Biochemist: The target is a 2OG-Fe(II) oxygenase from Flavobacteriales, possibly one domain of it, and the binder is a 65-residue minibinder.
Target sequence: MIQGLLDKGFESVDNWLTAEQLNGLRKSLLTRYQNDNFRVAGIGNKDNLQTAKRVRNDQIHWLETSKADDNEKTFLNQINHFVQYLNETCMAGLKSFEFHHAVYEQGSFYKKHVDQFVNDDSRQFSVVLYLTEAWSEGDGGELLLYTNNNTVSKVQPLPGRLVFFKSTLPHEVLTSNITRLSVTGWLKNRA
Starting binder sequence: DELYYQARFYKEDISDEDLKEIINFLKKNGMEYDVDDAFPEFLSVYFWATEEELKEVEKFIKKFR

The predicted pose of the binder on its target:
């Protein structure tokens, strides 16, 4: 796990949660989505959605600890353990995290970008847990990671797969031909 | 080759006039941009830039921290 992060800037782990935990978290996402609690990511309040859709058109819902349900708390507890693991094994200096549910409806994508802010290095690692019920070749929504040596790696969004990468790593989400579900967030070096 | 970058500001640290200056800088330099102000604490400015353009943005926005 840590060696892939050091060598290529990312790593993935299958079966991050039990099937029951994964199904519960997916249900929580879908319940919030059905209740219209999501917003379109990466757009301002002043303008319509049309301009932002050229770059990304996923929908998100931020998780707040005070409002998290039992399934979401289980996930956040696992993330806290992962942060402790990273701090103990590679001195990562992580102090906090932030996560949101994400939905990529059919036709959704996210063009090549960098997650770390240009003026704020708080985001150290990007984390995606895929919640889609089933995925097959041709369904789209793959993650492309552009590594240091000009190599492009493709990560398939298989249910229960967690991928994490340095937040400085350029990446994109290919057009999804199905509704792709995930929990996405960042491990941060300060509160 | 262009990438989609983002800058984040605390709303308490940046005025509407500061935001206008940032937007005008991006426009004058031909960079496409988006603004996300949906969060009560943060204002995020997204922009397409080459590595060279990014360096110029970084220099310009230092004065708003």
């Amino acid at each position: 796990m840590i060696q892939g992060l050091l060598d290529k800037g990312f790593e993935s782990v299958d079966n991050w949660l039990t099937a029951e935990q994964l199904n519960g978290l997916r249900k929580s996402l879908l319940t919030r989505y059905q209740n219209d609690n999501f917003r379109v990511a990466g757009i301002g309040n002043k303008d319509n959605l049309q301009t932002a859709k050229r770059v990304r058109n996923d929908q998100i819902h931020w998780l707040e600890t005070s409002k998290a349900d039992d399934n979401e708390k289980t996930f956040l507890n696992q993330i806290n353990h992962f942060v402790q693991y990273l701090n103990e094994t590679c001195m990562a200096g992580l102090k906090s995290f932030e996560f949101h549910h994400a939905v990529y409806e059919q036709g959704s994508f996210y063009k090549k970008h960098v997650d770390q802010f240009v003026n704020d290095d708080s985001r150290q690692f990007s984390v995606v847990l895929y919640l889609t019920e089933a995925w097959s070749e041709g369904d789209g929504g793959e993650l492309l990671l552009y590594t240091n040596n000009n190599t492009v790696s493709k990560v398939q969004p298989l249910p229960g797969r967690l991928v994490f990468f340095k937040s400085t790593l350029p990446h994109e989400v290919l057009t999804s031909n199905i509704t792709r579900l995930s929990v996405t967030g960042w491990l941060k070096n300060r509160a | 080759d262009e990438l989609y970058y983002q800058a984040r500001f605390y709303k308490e640290d940046i005025s509407d006039e500061d935001l206008k200056e940032i937007i005008n800088f991006l426009k004058k330099n031909g960079m496409e941009y988006d603004v996300d102000d949906a969060f009560p604490e943060f204002l995020s400015v997204y922009f397409w830039a080459t590595e060279e353009e990014l360096k110029e943005v970084e220099k310009f926005i230092k004065k708003f921290r």
Nobody has measured binding here: the structures and the outcomes alike are computed. The first step is Gln6Pro, in the binder's first strand. Gln6's side chain hydrogen-bonds to the backbone of the target's Asp115 and packs against its Phe117, while its backbone pairs with Val118. What does proline do?

Structural biologist: The swap gives a far better predicted binder and becomes the working design. Pro6 keeps the pairing with Val118 and the contact with Phe117, gives up the hydrogen bond to Asp115, and adds contact with the target's Val114. A compact, nonpolar ring probably suits this greasy patch better than a polar amide.

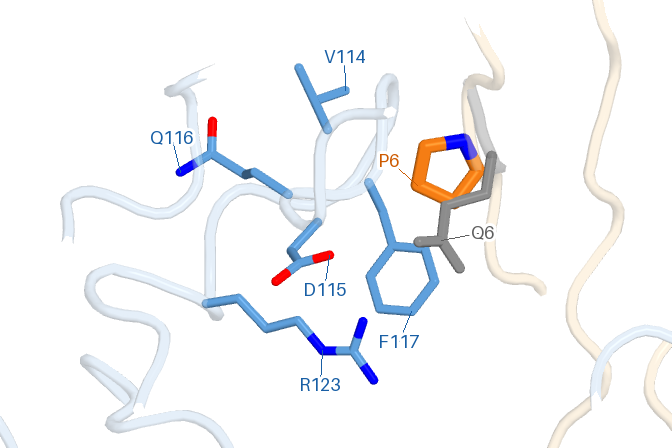
Close-up of Gln6Pro, with the old side chain gray, the new one orange and target residues including Val114, Asp115 and Phe117 blue. Throughout, dashed lines are the polar contacts of just the one model drawn; the description keeps to bonds found in a majority of the models.

Biochemist: Next is Phe9Asn, further along the same strand. Phe9 only grazes the target's Asn119. Does the swap matter?

Structural biologist: It does: the swap underperforms the working design in silico, so Phe9 stays. Asn9 grazes Asn119 just as Phe9 did. Elsewhere, binder residues Trp48 and Ile61 lose their contacts with the target's Lys111 and Asn119, though Tyr4, Asp34 and Tyr46 each gain one. The contacts at position 9 don't explain the result; perhaps the large nonpolar ring matters more inside the binder than against the target.

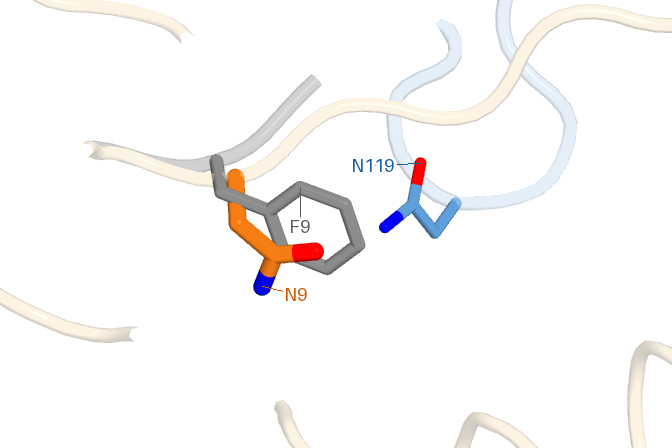
Close-up of Phe9Asn beside the target's Asn119.

Biochemist: Now two swaps together, Pro6Phe and Glu58Asn. Pro6 packs against the target's Val114 and Phe117; Glu58, on the second helix, lightly meets Val118.

Structural biologist: The pair is a poorer predicted binder, and the working design is unchanged. Phe6 touches the target's His113, Asp115 and Phe117 and keeps the backbone pairing with Val118, but it loses Val114, and binder residue Leu3 loses both His113 and Val114. Asn58 meets Val118 as lightly as before. The bulkier ring may disturb its neighbor, though this step can't separate the two swaps.

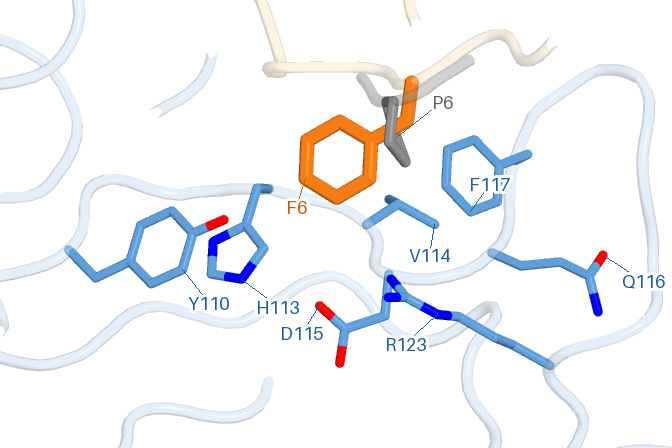
Close-up of Pro6Phe, with target residues including His113, Val114, Asp115 and Phe117.

Biochemist: Another pair: Tyr4Asp in the first strand and Ala38Glu in a loop. Tyr4 packs against the target's Val55 and His113 and pairs through its backbone with Lys112 and Val114. Ala38 is only lightly in touch with Arg39.

Structural biologist: In silico, this pair comes out level with the working design and isn't carried forward. Asp4 keeps all of Tyr4's listed contacts, Glu38 forms a salt bridge with the target's Arg39, and the binder's Asp36 forms another. The new charge pairing at Arg39 could be covering a cost at position 4, but neither swap is tested alone here.

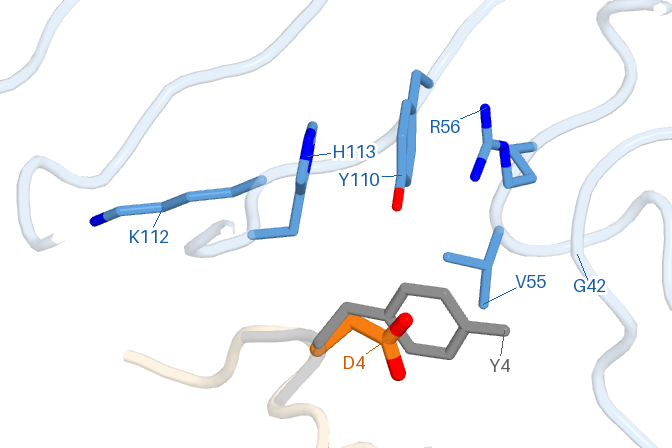
Close-up of Tyr4Asp, with target residues including Val55, Lys112 and His113.

Biochemist: Here is Glu58Asn by itself, at that light contact with the target's Val118.

Structural biologist: The prediction hardly moves, and the working design keeps Glu58. Asn58 makes the same light contact, while the binder's Tyr33 gains packing and a hydrogen bond with the target's Asn48. A residue this marginal probably has little to lose. The result also suggests that Pro6Phe, rather than Glu58Asn, weakened the earlier pair.

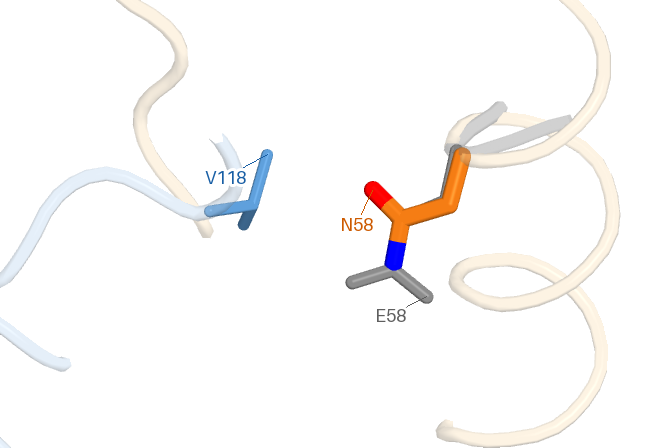
Close-up of Glu58Asn beside the target's Val118.

Biochemist: Ile61Ser is also on the second helix. Ile61 packs against the target's Asn119.

Structural biologist: This swap is a far poorer predicted binder, so the isoleucine is retained. Ser61 has no steady contact with the target. In the first strand, Leu3 loses Val114 and Tyr4 loses its backbone hydrogen bond with Lys112, while Pro6 gains Gln116. Serine is small and polar, so the likely cost is isoleucine's nonpolar bulk.

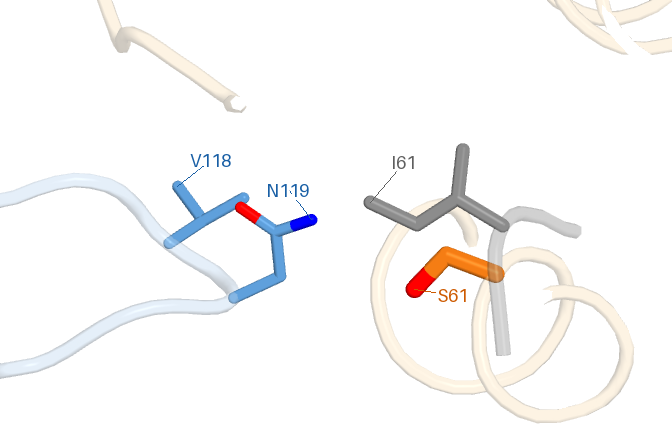
Close-up of Ile61Ser, with the target's Val118 and Asn119.

Biochemist: Asp34Tyr takes us to the binder's second strand, where Asp34 packs against the target's Gly44 and Ala52.

Structural biologist: The tyrosine version outperforms its parent in silico and becomes the working design. Tyr34 keeps Ala52 and reaches Val55, trading away Gly44. Pro6 also gains Gln116 and Asp36 gains Gly42, while Trp48 loses Lys111. A broad aromatic ring probably covers alanine and valine better than a small, charged aspartate.

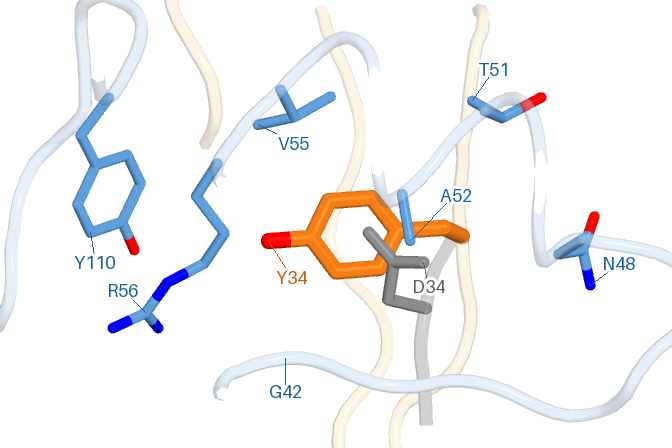
Close-up of Asp34Tyr, with target residues including Ala52 and Val55.

Biochemist: Back to position 4 with Tyr4Asn. In the new working design, Tyr4 packs against the target's Val55, Lys111 and His113, with its backbone paired to Lys112 and Val114.

Structural biologist: Asparagine is a far poorer predicted binder, and Tyr4 remains. Asn4 keeps Val55, His113 and the backbone pairing but loses Lys111, and Leu3 loses His113 and Val114. New contacts by Glu32 with Arg54 and by Tyr34 with Asn48 don't rescue it. The missing aromatic surface is a likely reason.

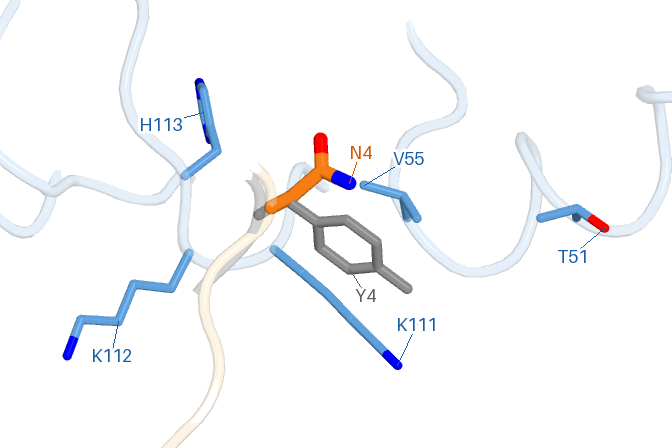
Close-up of Tyr4Asn, with target residues including Val55, Lys111 and His113.

Biochemist: What about Ala7Gln, in the same strand? Ala7 lightly meets the target's Phe117, Val118 and Asn119.

Structural biologist: Glutamine makes a poorer predicted binder, so Ala7 stays. Gln7 has the same light contacts, but its neighbors shift: Tyr5 loses Val118, Pro6 loses Gln116 and Ile61 loses Asn119. Asp37 and Glu58 gain contacts with Gly44 and Val118. The longer side chain may crowd a spot that suits a small one.

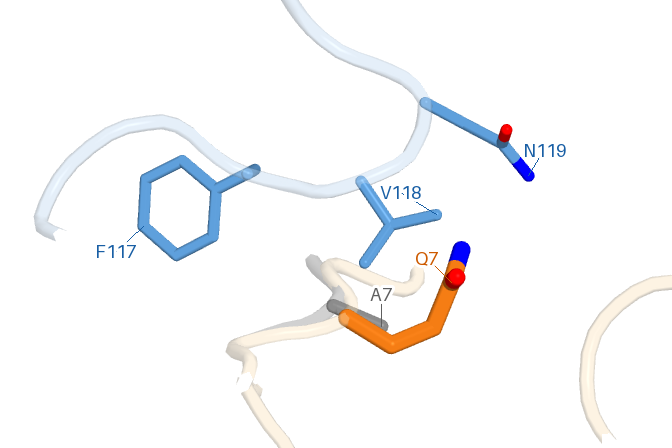
Close-up of Ala7Gln, with the target's Phe117, Val118 and Asn119.

Biochemist: Position 4 again, now Tyr4Lys, against the same target contacts: Val55, Lys111 and His113, plus the backbone pairing.

Structural biologist: Lysine is far poorer in the predictions, and the working design stands. The model doesn't place this binder with confidence, so there are no new contacts to interpret. A positive charge beside the target's Lys111 and Lys112 would probably be repelled.

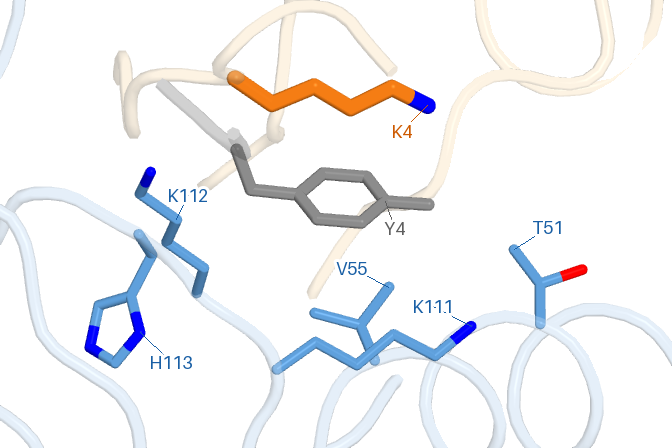
Close-up of Tyr4Lys, with target residues including Val55, Lys111 and Lys112.

Biochemist: Then Tyr4Leu comes together with Tyr5Pro. Tyr4's contacts are as before; Tyr5 packs against the target's Val114 and Val118.

Structural biologist: The double swap badly underperforms in silico, leaving both tyrosines in place. Again the modelled position is too uncertain to yield contacts. Two neighboring aromatic rings disappear at once, which may be the problem, but the blame can't be divided between them.

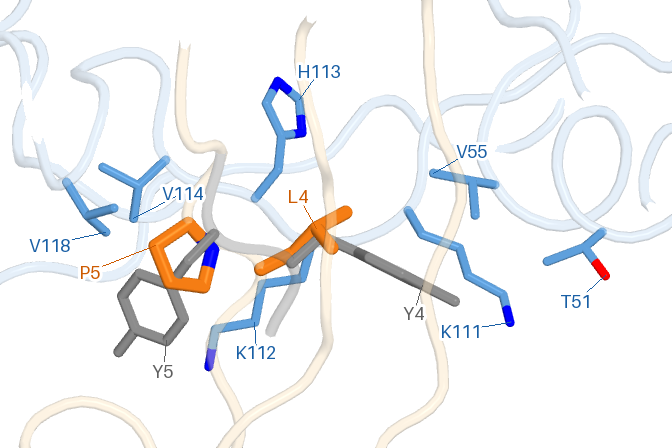
Close-up of Tyr4Leu and Tyr5Pro, with target residues including Val55, Lys111, Val114 and Val118.

Biochemist: Tyr5His changes position 5 alone, where Tyr5 packs against those two valines.

Structural biologist: Histidine is a poorer predicted binder, so Tyr5 is kept. His5 has only slight contact with Val114 and Val118. Elsewhere there are gains: Val35's backbone hydrogen-bonds to the target's Asn48, Asp37 meets Gly44 and Phe47 meets Val118. Histidine's smaller, more polar ring is probably a weaker match for the valines.

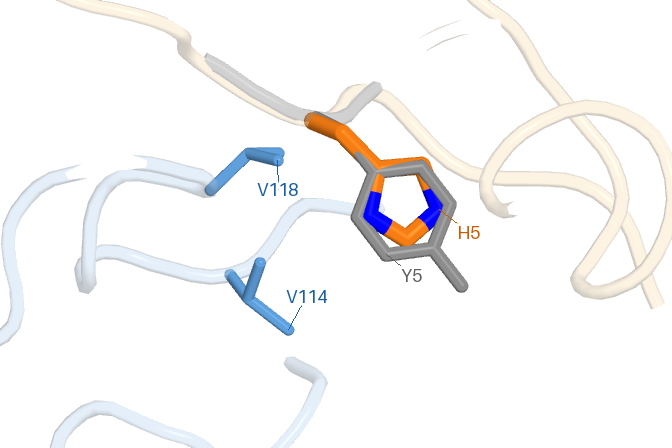
Close-up of Tyr5His, with the target's Val114 and Val118.

Biochemist: Next, Leu3Ala with Arg8Lys. Leu3 packs against the target's Lys112, His113, Val114 and Pro170. Arg8 packs against Phe117, hydrogen-bonds to Asn119 through its backbone, and sits near the like-charged Arg123.

Structural biologist: The two together leave the prediction about where it was, and neither is adopted. Ala3 retains only Lys112. Lys8 keeps Arg8's contacts with Phe117 and Asn119 and adds packing and a salt bridge with the target's Asp120. The lost nonpolar contact and the gained charge pairing may offset each other, but the swaps aren't separated.

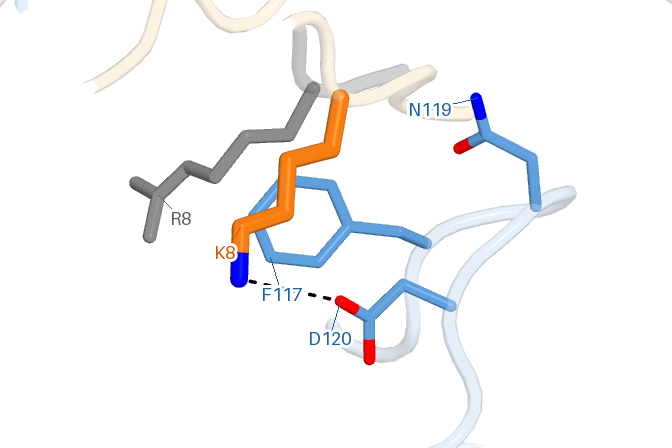
Close-up of Arg8Lys, with the target's Phe117, Asn119 and Asp120.

Biochemist: Tyr33Ala is in the second strand, next to Tyr34. Tyr33 lightly meets the target's Thr51.

Structural biologist: There is no real change in predicted binding, and Tyr33 remains. Ala33 lightly meets Thr51 and Asn48. The large ring had little contact to lose, which probably explains the indifference.

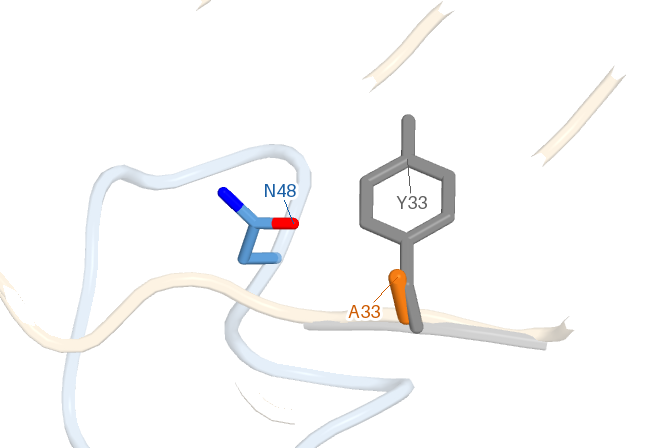
Close-up of Tyr33Ala beside the target's Asn48.

Biochemist: And Asp37Thr, in the loop after that strand? Asp37 has slight contact with the target's Ile43 and Gly44.

Structural biologist: Threonine performs on a par with the working design, which keeps Asp37. Thr37 pairs through its backbone with Ile43, yet that brings no predicted gain. Aspartate's charge evidently isn't needed here, perhaps because it has no charged partner.

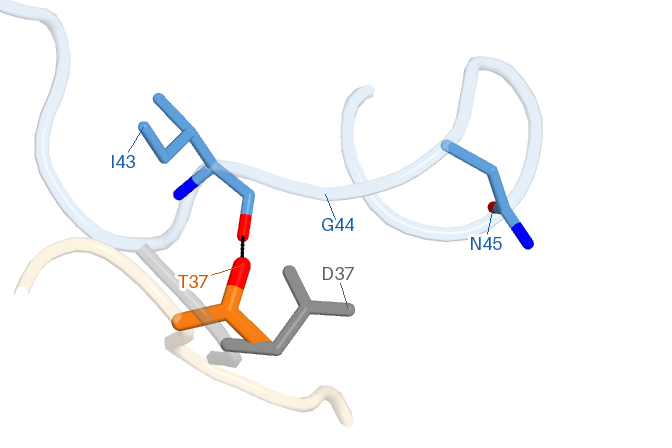
Close-up of Asp37Thr, with the target's Ile43, Gly44 and Asn45.

Biochemist: Tyr4Trp comes with Ser44Asp, in the third strand. Tyr4 has its usual contacts with the target's Val55, Lys111 and His113 and its backbone pairing; Ser44 just reaches Phe117.

Structural biologist: This pair is a better predicted binder and becomes the working design. Trp4 keeps Val55, His113 and the backbone pairing but not Lys111, while Asp44 packs against Phe117. Glu32 and Asp36 form salt bridges with the target's Arg54 and Arg39, and Asp36's side chain hydrogen-bonds to Gly42's backbone. Tryptophan's larger aromatic surface may help, but the credit can't be assigned to either swap.

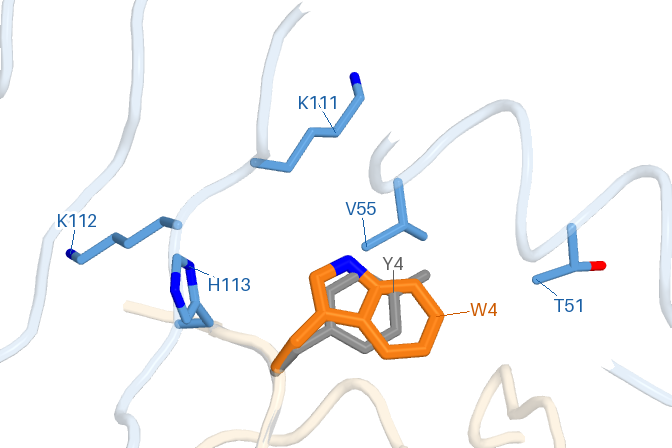
Close-up of Tyr4Trp, with target residues including Val55, Lys111 and His113.

Biochemist: Pro6Leu returns to position 6, where Pro6 packs against the target's Val114 and Phe117 and pairs with Val118.

Structural biologist: Leucine underperforms in silico, so the proline stays. Leu6 keeps Phe117 and the backbone pairing but loses Val114, and Asp44 loses Phe117. Asp37 gains Gly44, and Tyr46 gains a hydrogen bond to Arg56. Being nonpolar is apparently not enough; proline's compact shape may fit better.

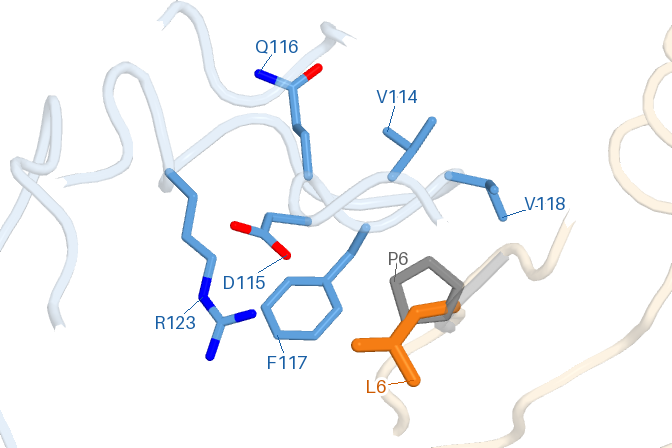
Close-up of Pro6Leu, with target residues including Val114, Phe117 and Val118.

Biochemist: Glu32Asp and Phe42Tyr come together. Glu32, in a loop, has a salt bridge with the target's Arg54; Phe42, in the third strand, has no steady target contact.

Structural biologist: Predicted binding stays essentially level, and the working design is retained. Asp32 loses the salt bridge, Tyr42 still has no steady contact, and Asp36 loses Ile43. Aspartate is shorter, which may be why it misses Arg54. That salt bridge seems to add little, unless Phe42Tyr hides a cost.

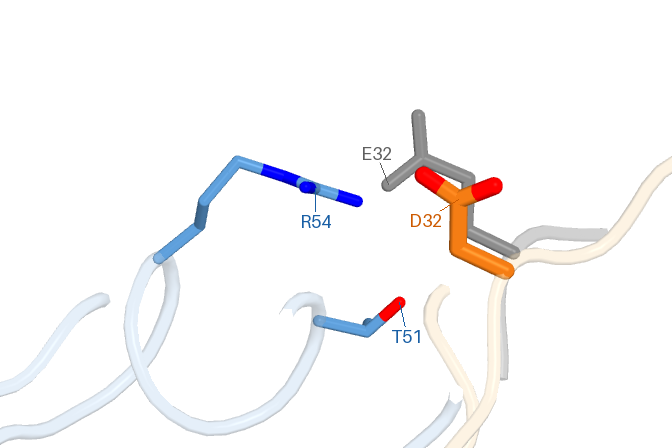
Close-up of Glu32Asp, with the target's Thr51 and Arg54.

Biochemist: So which design finishes ahead?

Structural biologist: The one carrying Gln6Pro, Asp34Tyr, Tyr4Trp and Ser44Asp, a far better predicted binder than the start.
Final binder sequence: DELWYPARFYKEDISDEDLKEIINFLKKNGMEYYVDDAFPEFLDVYFWATEEELKEVEKFIKKFR

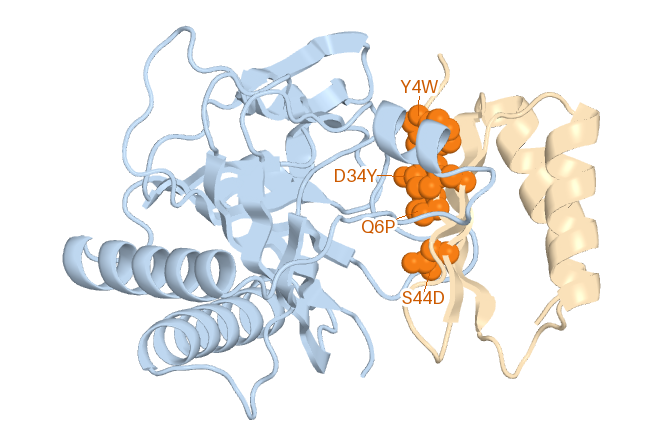
The whole final complex, with the target pale blue, the binder pale orange and the side chains that differ from the start shown as orange spheres.

Biochemist: What does this target want from a binder?

Structural biologist: The predictions favor a first strand that pairs with the target's 112–118 stretch and presents the right side chains. Position 4 favors a large aromatic; asparagine and lysine alone cost a great deal, while aspartate held level only alongside Ala38Glu. Tryptophan's edge over tyrosine remains tied to Ser44Asp. Position 5 favors tyrosine over histidine against Val114 and Val118. Position 6 favors compact, nonpolar proline over glutamine, leucine and, most likely, phenylalanine. Position 7 favors small alanine over glutamine.

Beyond that strand, position 34 favors an aromatic over Ala52 and Val55, and position 61 favors nonpolar bulk near Asn119. Phe9 is worth keeping, although its target contacts don't say why. Positions 33, 37 and 58 tolerate the single swaps tried. What to avoid is a positive charge near Lys111 and Lys112, polar replacements at the nonpolar contacts, and the assumption that an added contact or salt bridge must improve predicted binding.